Scientist: What is the target, and where does the binder sit on it?

Colleague: It is a chemosensory protein from Pieridae, a butterfly family. A helical minibinder of 92 residues lies against helices and loops toward the target's C-terminal end. All structures and binding effects here are computed predictions, not measurements.

Scientist: The target sequence is: MFISIITCLLLSPAIFGYDEKYNNVDVDKIISDDTLLLNYINCFLDKGPCDSDFAQDYRDMLPEVIATACGKCTDIQKKNVRKIITVIFEKKTVLAAELQAKYDPESKYQDKIAALMKDD

The starting binder, our first parent, is: DDAEVEAELAELLAQGDDDYRYLMFLLLQQKALRVQKRVAKARLAELEASGSGSEEEIEKVKRKIRKANREIKKTKRAYRKYKAEVEAKRAQ

The predicted pose of the binder on its target:
């Protein structure tokens, strides 16, 4: 009569990181195409639709990615995240500040994210 | 100072060295924090000028400004510390 047991099993943390399909994201294409980059950022800020490849998935993952500083990411995913963070902060500094305000309003995760950026 | 940060960023970008990646991020983080501070200061000025902002809302915005100031100071200390470490390593 209850599906609650299945829900509890589905809430178990991922042991092996995020889906490997996200390893194949062409980050260089995203960061070099200003319109595409802005479409993702606007999706994440609730200022536009999440129509770009995996945009909805990325928005759904952002709270956990930020809270753990990509703690559940694969090594390839971490490299991609470091590159994306650098470009957003460099080219879209105002939007980067808005993203920080939305997803880390208490500024709780900046030390962890800085450590992610330092790590190789 | 934004101008000093921009000059340092341009210098680090020209080098393109992995040792400077973290230093570049710390400068970029400082830029984003200064944007957050400016936005919060503008919001505070709006609330005070309108006279319609609650004391709770005003205090919340003031806390954001104080926190941004603390995070900027922390980021600057981390930058100075790591830059000194990189320069000492390269002098060897």
């Amino acid at each position: 009569m209850f599906i609650s047991i299945i829900t509890c099993l589905l809430l178990s943390p991922a042991i092996f990181g995020y889906d490997e399909k996200y390893n194949n994201v062409d980050v260089d294409k995203i960061i070099s195409d200003d319109t595409l980059l802005l479409n993702y950022i606007n999706c994440f800020l609730d200022k536009g639709p999440c129509d770009s490849d995996f945009a909805q998935d990325y928005r759904d993952m952002l709270p956990e990615v930020i809270a753990t500083a990509c703690g559940k990411c694969t090594d390839i995913q971490k490299k991609n995240v470091r590159k994306i963070i650098t470009v957003i902060f460099e080219k879209k500094t105002v939007l980067a500040a808005e993203l920080q305000a939305k997803y880390d309003p208490e500024s709780k995760y900046q030390d962890k994210i800085a450590a992610l950026m330092k790590d190789d | 100072d934004d101008a000093e940060v921009e000059a340092e960023l341009a210098e680090l970008l020209a080098q393109g060295d992995d040792d400077y990646r973290y230093l570049m991020f710390l400068l970029l983080q400082q830029k984003a924090l200064r944007v957050q501070k400016r936005v919060a200061k503008a919001r505070l000025a709006e609330l005070e000028a309108s006279g319609s902002g609650s004391e709770e809302e005003i205090e919340k915005v003031k806390r954001k400004i104080r926190k941004a100031n603390r995070e900027i100071k922390k980021t600057k200390r981390a930058y100075r510390k790591y830059k000194a470490e990189v320069e000492a390593k390269r002098a060897q």

Binder Arg21, on helix 2, forms a salt bridge with target Asp120 and hydrogen-bonds to the backbone of Met117 and Asp119, but sits near the like-charged Arg82. Does R21I make it bind better?

Colleague: No, it is predicted to bind worse, so the parent stays. The design cannot be placed reliably on the target, leaving no contacts to explain the loss.

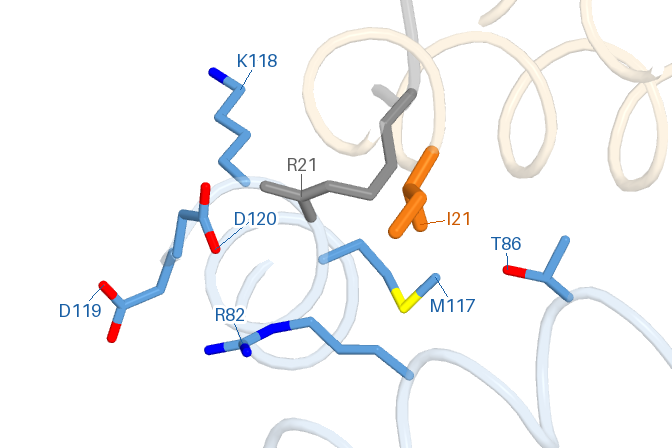
R21I, with the old side chain gray, the new one orange, and target residues including Arg82, Met117 and Asp120 blue. Dashes in these pictures mark polar contacts in a single prediction; the description keeps to bonds found in a majority of the models.

Scientist: On binder helix 3, Lys67 rests against target Glu106 and Ser107 and hydrogen-bonds to the Glu106 backbone. What's the likely effect of K67M?

Colleague: Likely a large gain in binding, and this becomes the parent. Met67 gives up the hydrogen bond but lies along target Pro105, Glu106 and Ser107, while binder Glu71 also reaches Ser107. A flexible, uncharged chain may settle against this loop without the cost of stripping water from lysine's charge.

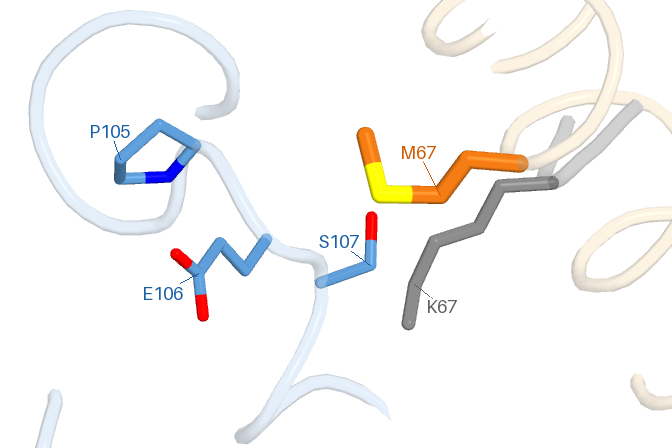
K67M beside target Pro105, Glu106 and Ser107.

Scientist: Ala32, on binder helix 2, touches target Phe89 and Ala97. Does A32V strengthen the hold?

Colleague: Yes, predicted binding strengthens, and the swap is carried forward. Val32 keeps both contacts and adds target Ala96, probably filling a small hydrophobic space that alanine leaves open. Nearby hydrogen bonds also rearrange, and binder Met67 loses some loop contact.

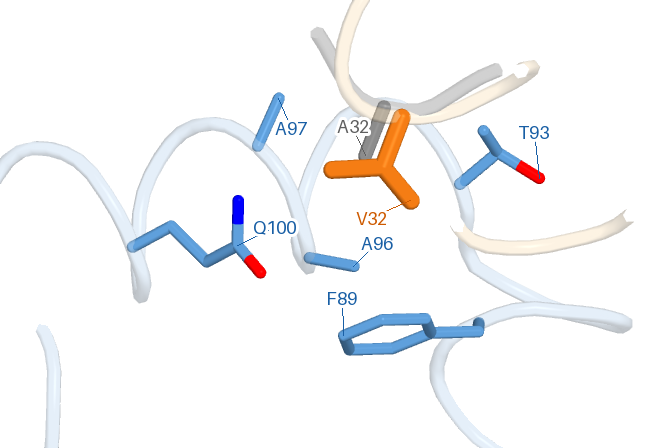
A32V with target Phe89, Ala96 and Ala97.

Scientist: On the same helix, Phe25 nestles against target Ile85, Phe89, Ala114 and Met117, and binder Lys31 against target Thr93. Does F25V+K31H improve binding?

Colleague: No, computed binding is far worse, and neither swap is kept. No trustworthy bound arrangement emerges. Removing a ring from a hydrophobic patch could be costly, but this design cannot separate the two swaps.

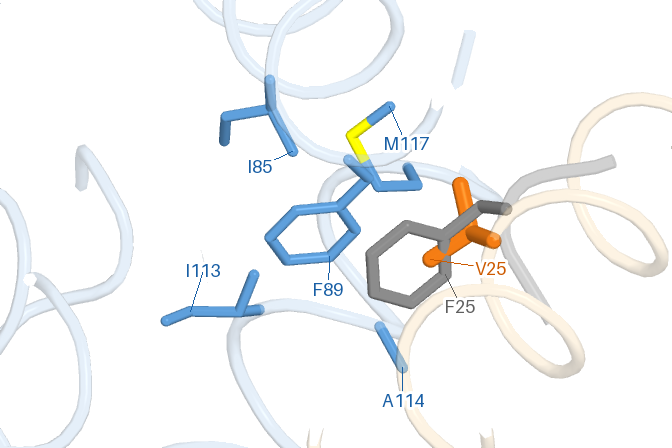
The F25V swap with target Ile85, Phe89, Ala114 and Met117.

Scientist: Farther along helix 2, Val35 contacts target Val94 and Ala97. What should we expect from V35W?

Colleague: Likely a large loss in binding, so valine stays. Trp35 touches the same residues, so the contacts alone don't explain it. The big, rigid ring may be hard to accommodate against that target helix.

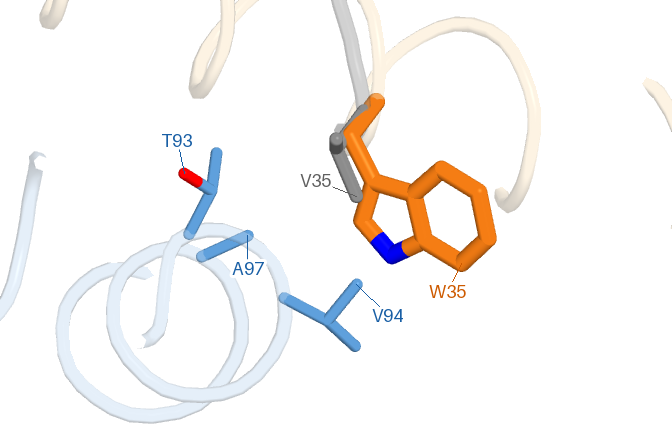
V35W facing target Thr93, Val94 and Ala97.

Scientist: Does V35I, at that same spot against target Val94 and Ala97, tighten the grip?

Colleague: No, modelled binding stays roughly where it was, and the parent is unchanged. Ile35 additionally reaches target Thr93, and binder Gln36 gains a hydrogen bond to target Gln100. There seems to be room for an extra carbon but little reward for it.

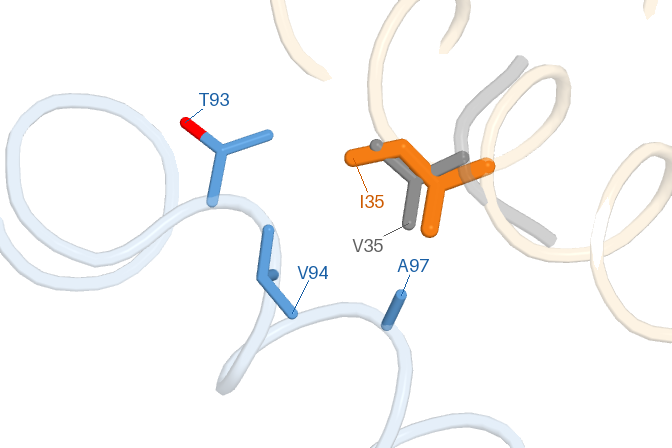
V35I facing target Thr93, Val94 and Ala97.

Scientist: Next door, binder Gln36 leans on target Ala97 and hydrogen-bonds to its backbone. Does Q36L make it bind better?

Colleague: No, predicted binding is about the same, so glutamine remains. Leu36 touches target Ala97, Gln100 and Ala101, but the backbone bond goes, as does the bond from binder Gln29 to target Gln100. Added packing may just offset the lost polar contacts.

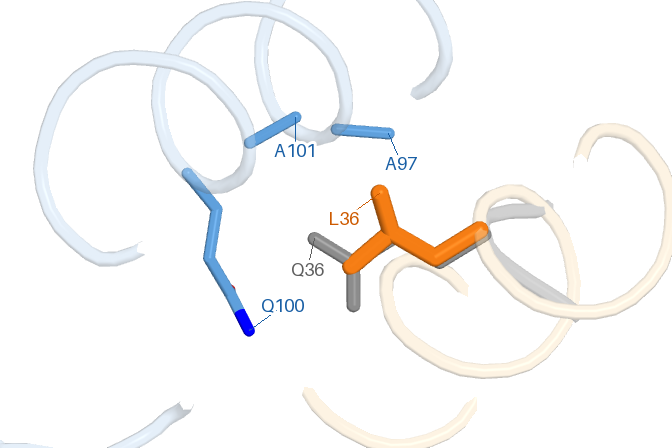
Q36L near target Ala97, Gln100 and Ala101.

Scientist: Tyr22, on binder helix 2, covers target Ala114, Met117 and Lys118, while binder Phe25 meets target Ile85, Phe89, Ala114 and Met117. What's the likely effect of Y22M+F25V?

Colleague: Likely no real change, and the parent stays. Met22 keeps only target Lys118, and Val25 only Ala114 and Met117. Binder Arg21 and Gln29 trade some contacts for others, which may compensate. Valine at 25 is therefore tolerable in this company, and the earlier loss cannot simply be blamed on it.

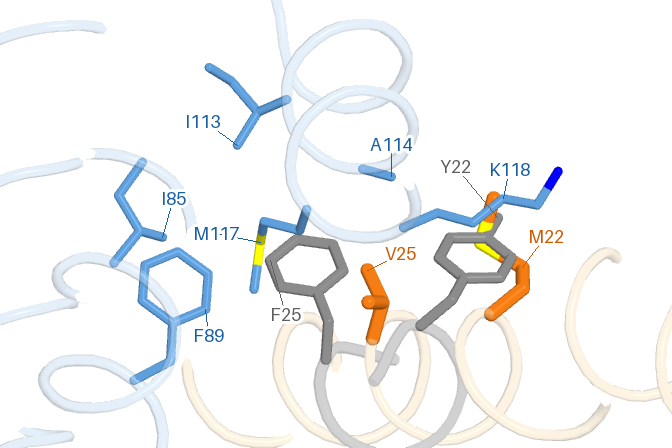
Y22M+F25V with target Ile85, Phe89, Ala114, Met117 and Lys118.

Scientist: Back at binder Val35, against target Val94 and Ala97, does V35E strengthen the hold?

Colleague: No, computed binding hardly moves, and the swap is not kept. Glu35 touches the same pair. Perhaps the position is partly exposed, letting glutamate's carbons do the packing while its charge stays in water.

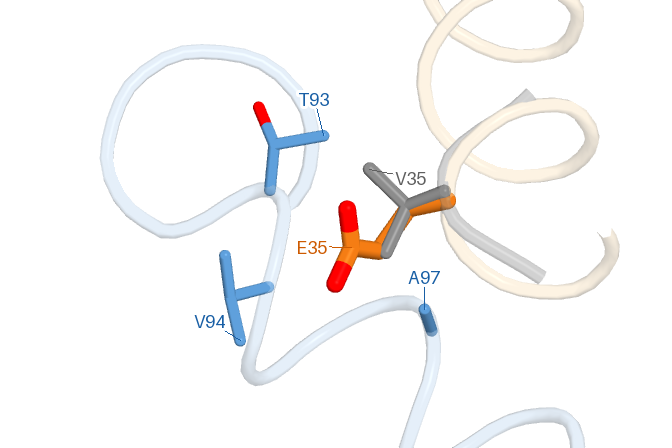
V35E facing target Thr93, Val94 and Ala97.

Scientist: Glu71, on binder helix 3, touches target Ser107 and Gln110 and lies near the similarly negative Asp111. Does E71M improve binding?

Colleague: No, it is expected to stay about the same, so glutamate remains. Met71 removes the like-charge pairing and keeps target Gln110, but loses Ser107. Either the repulsion is mild or the lost contact cancels the relief.

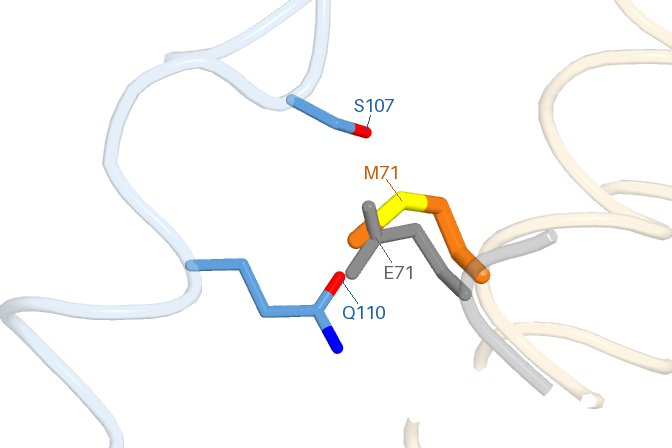
E71M beside target Ser107 and Gln110.

Scientist: Binder Arg21 has its salt bridge to target Asp120 and backbone bonds to Met117 and Asp119, while Leu33, also on helix 2, only grazes target Gln110. What's the likely effect of R21H+L33Y?

Colleague: Likely no real change, and the parent stands. His21 retains only the bond to the target Met117 backbone. Tyr33 rests on target Gln100 and hydrogen-bonds to it and Ser107, while binder Gln29 loses its Gln100 bond. The swaps could be offsetting each other, or both could be neutral.

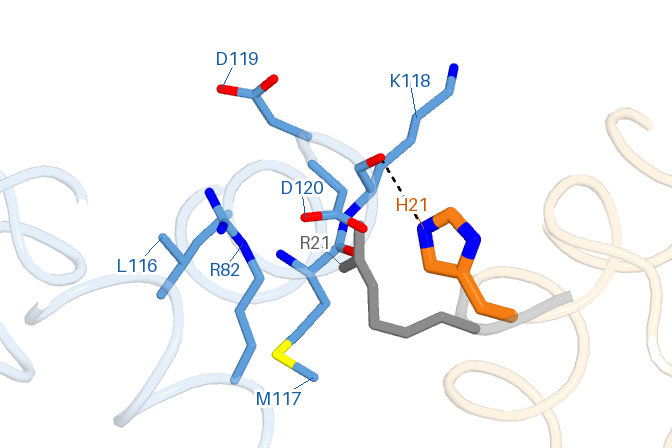
The R21H swap near target Arg82, Met117, Asp119 and Asp120.

Scientist: Binder Val32 sits against target Phe89, Ala96 and Ala97, and binder Gln36 touches and hydrogen-bonds to that same Ala97. Does V32L+Q36W tighten the grip?

Colleague: No, predicted binding gets far weaker, and both are dropped. Leu32 keeps valine's partners, but Trp36 leaves target Ala97 for Pro105, and binder Gln29 loses its bond to target Gln100. Enlarging side chains one turn apart may crowd this face, though either swap could be responsible.

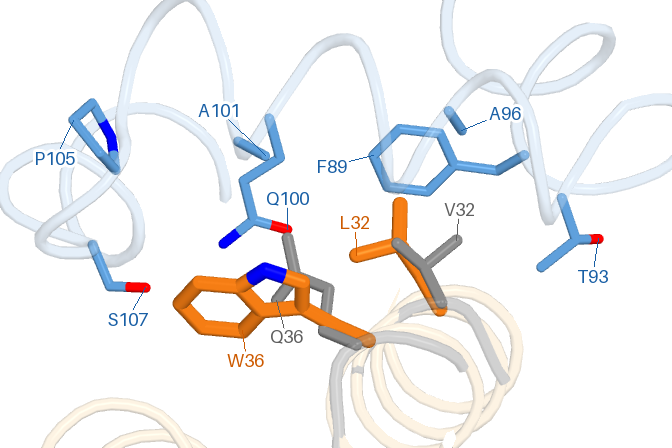
V32L+Q36W with target Phe89, Ala96, Gln100 and Pro105.

Scientist: R21D reverses the binder charge that pairs with target Asp120 and sits near Arg82. Does it bind better?

Colleague: No, modelled binding stays about the same, and arginine remains. Asp21 makes no lasting target contact, so arginine's salt bridge and backbone bonds seem to add little net benefit. Isoleucine's loss may instead reflect a greasy, branched residue at a helical position that suits polar ones.

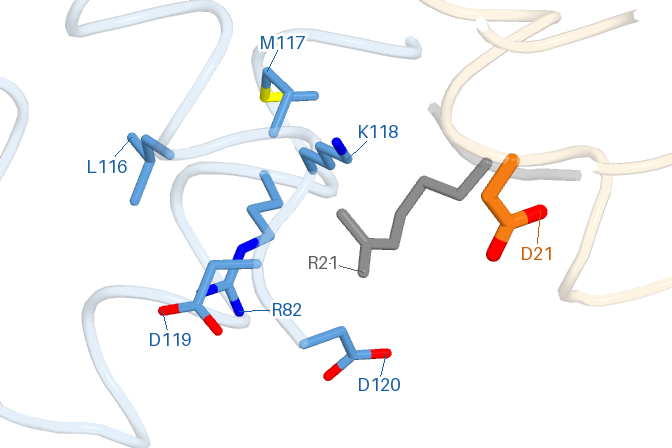
R21D near target Arg82, Met117, Asp119 and Asp120.

Scientist: Binder Tyr22 still covers target Ala114, Met117 and Lys118. What should we expect from Y22E?

Colleague: Likely a loss in binding, so tyrosine stays. Glu22 touches only target Lys118, without a salt bridge. Methionine keeps just that contact too, with no loss in its paired design, so the trouble may be placing a charge beside a largely nonpolar patch.

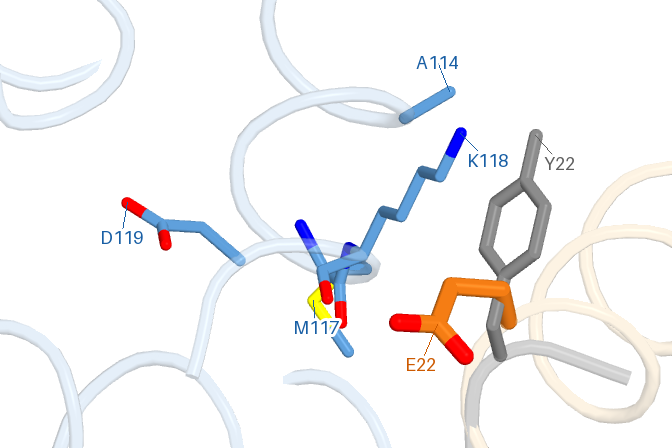
Y22E with target Ala114, Met117, Lys118 and Asp119.

Scientist: On binder helix 2, Gln29 hydrogen-bonds to target Gln100 and Gln110, and binder Leu33 just brushes Gln110. Does Q29L+L33W strengthen the hold?

Colleague: Yes, predicted binding strengthens, and this becomes the parent. Leu29 lies against target Phe89 and Gln110, and Trp33 covers target Gln100 and Ser107. Binder Gln36 and Glu71 gain hydrogen bonds to those last two, respectively. Broader packing plausibly outweighs the lost bonds, but the credit belongs to the pair.

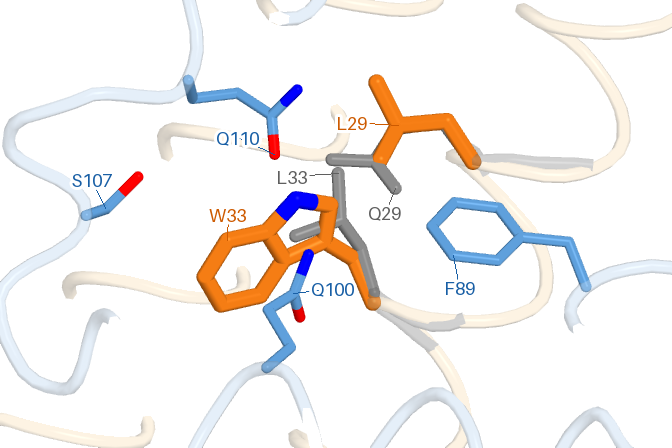
Q29L+L33W with target Phe89, Gln100, Ser107 and Gln110.

Scientist: In this parent, binder Phe25 touches target Phe89, Ala114 and Met117. Does F25L make it bind better?

Colleague: No, it is computed to bind worse, and phenylalanine stays. Leu25 meets the same residues, so its partners offer no clear explanation. Its branched shape may fit the patch less closely than a flat ring.

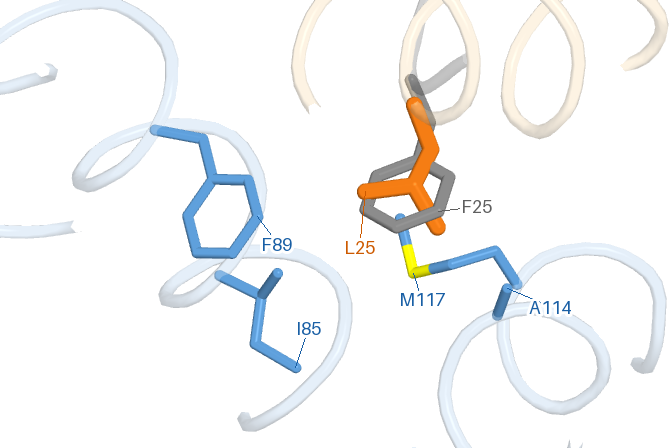
F25L with target Ile85, Phe89, Ala114 and Met117.

Scientist: Leu13, on binder helix 1, scarcely reaches target Glu90, and binder Phe25 has those same three partners. What's the likely effect of L13K+F25M?

Colleague: Likely no real change, so neither is kept. Lys13 forms a salt bridge with target Glu90, and Met25 adds target Ile85 and Thr86 to the ring's partners, while binder helix 3 loses some contact with target Ser107. Flexible methionine may stand in for the ring, or the salt bridge may mask a loss.

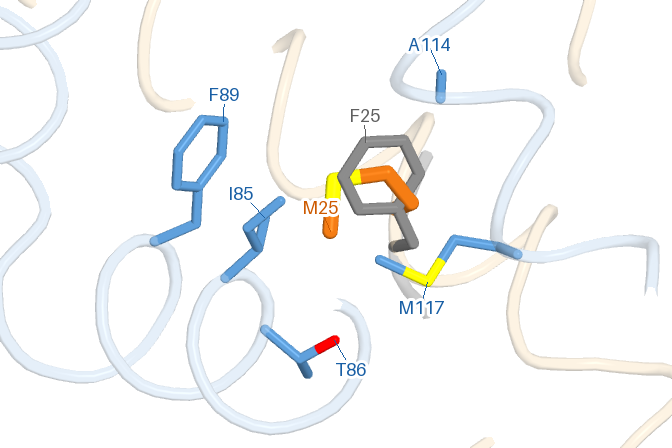
The F25M swap with target Ile85, Thr86, Phe89, Ala114 and Met117.

Scientist: Which design comes out best overall?

Colleague: The one carrying K67M+A32V+Q29L+L33W, predicted to bind far better than the start, with a confidently modelled interface. Its sequence is: DDAEVEAELAELLAQGDDDYRYLMFLLLLQKVWRVQKRVAKARLAELEASGSGSEEEIEKVKRKIRMANREIKKTKRAYRKYKAEVEAKRAQ

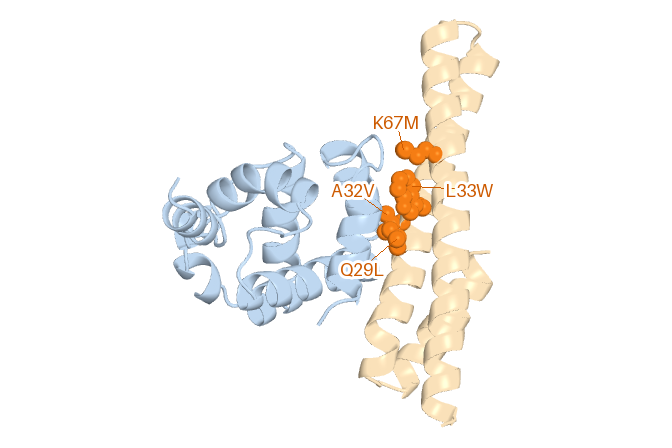
The whole final complex, with the target pale blue, the binder pale orange, and side chains that differ from the start as orange spheres.

Scientist: So what does this target want from a binder?

Colleague: The predictions favor a hydrophobic face on binder helix 2, with Phe25, Leu28, Leu29 and Val32 gathered around target Phe89, and Tyr22 against target Met117 and Lys118. Valine suits position 32 better than alanine, and Leu29 is favored together with Trp33, which extends the face toward target Gln100 and Ser107. On helix 3, they favor methionine over lysine at 67, against the target's Glu106 and Ser107 loop.

Binder position 21 accepts arginine or aspartate, and 35 accepts valine, isoleucine or glutamate. The predictions argue against isoleucine at 21, glutamate at 22, leucine at 25 and tryptophan at 35, and against the pairs F25V+K31H and V32L+Q36W. Extra contacts alone often leave predicted binding unchanged, and what seems to count is nonpolar packing sized to the space available.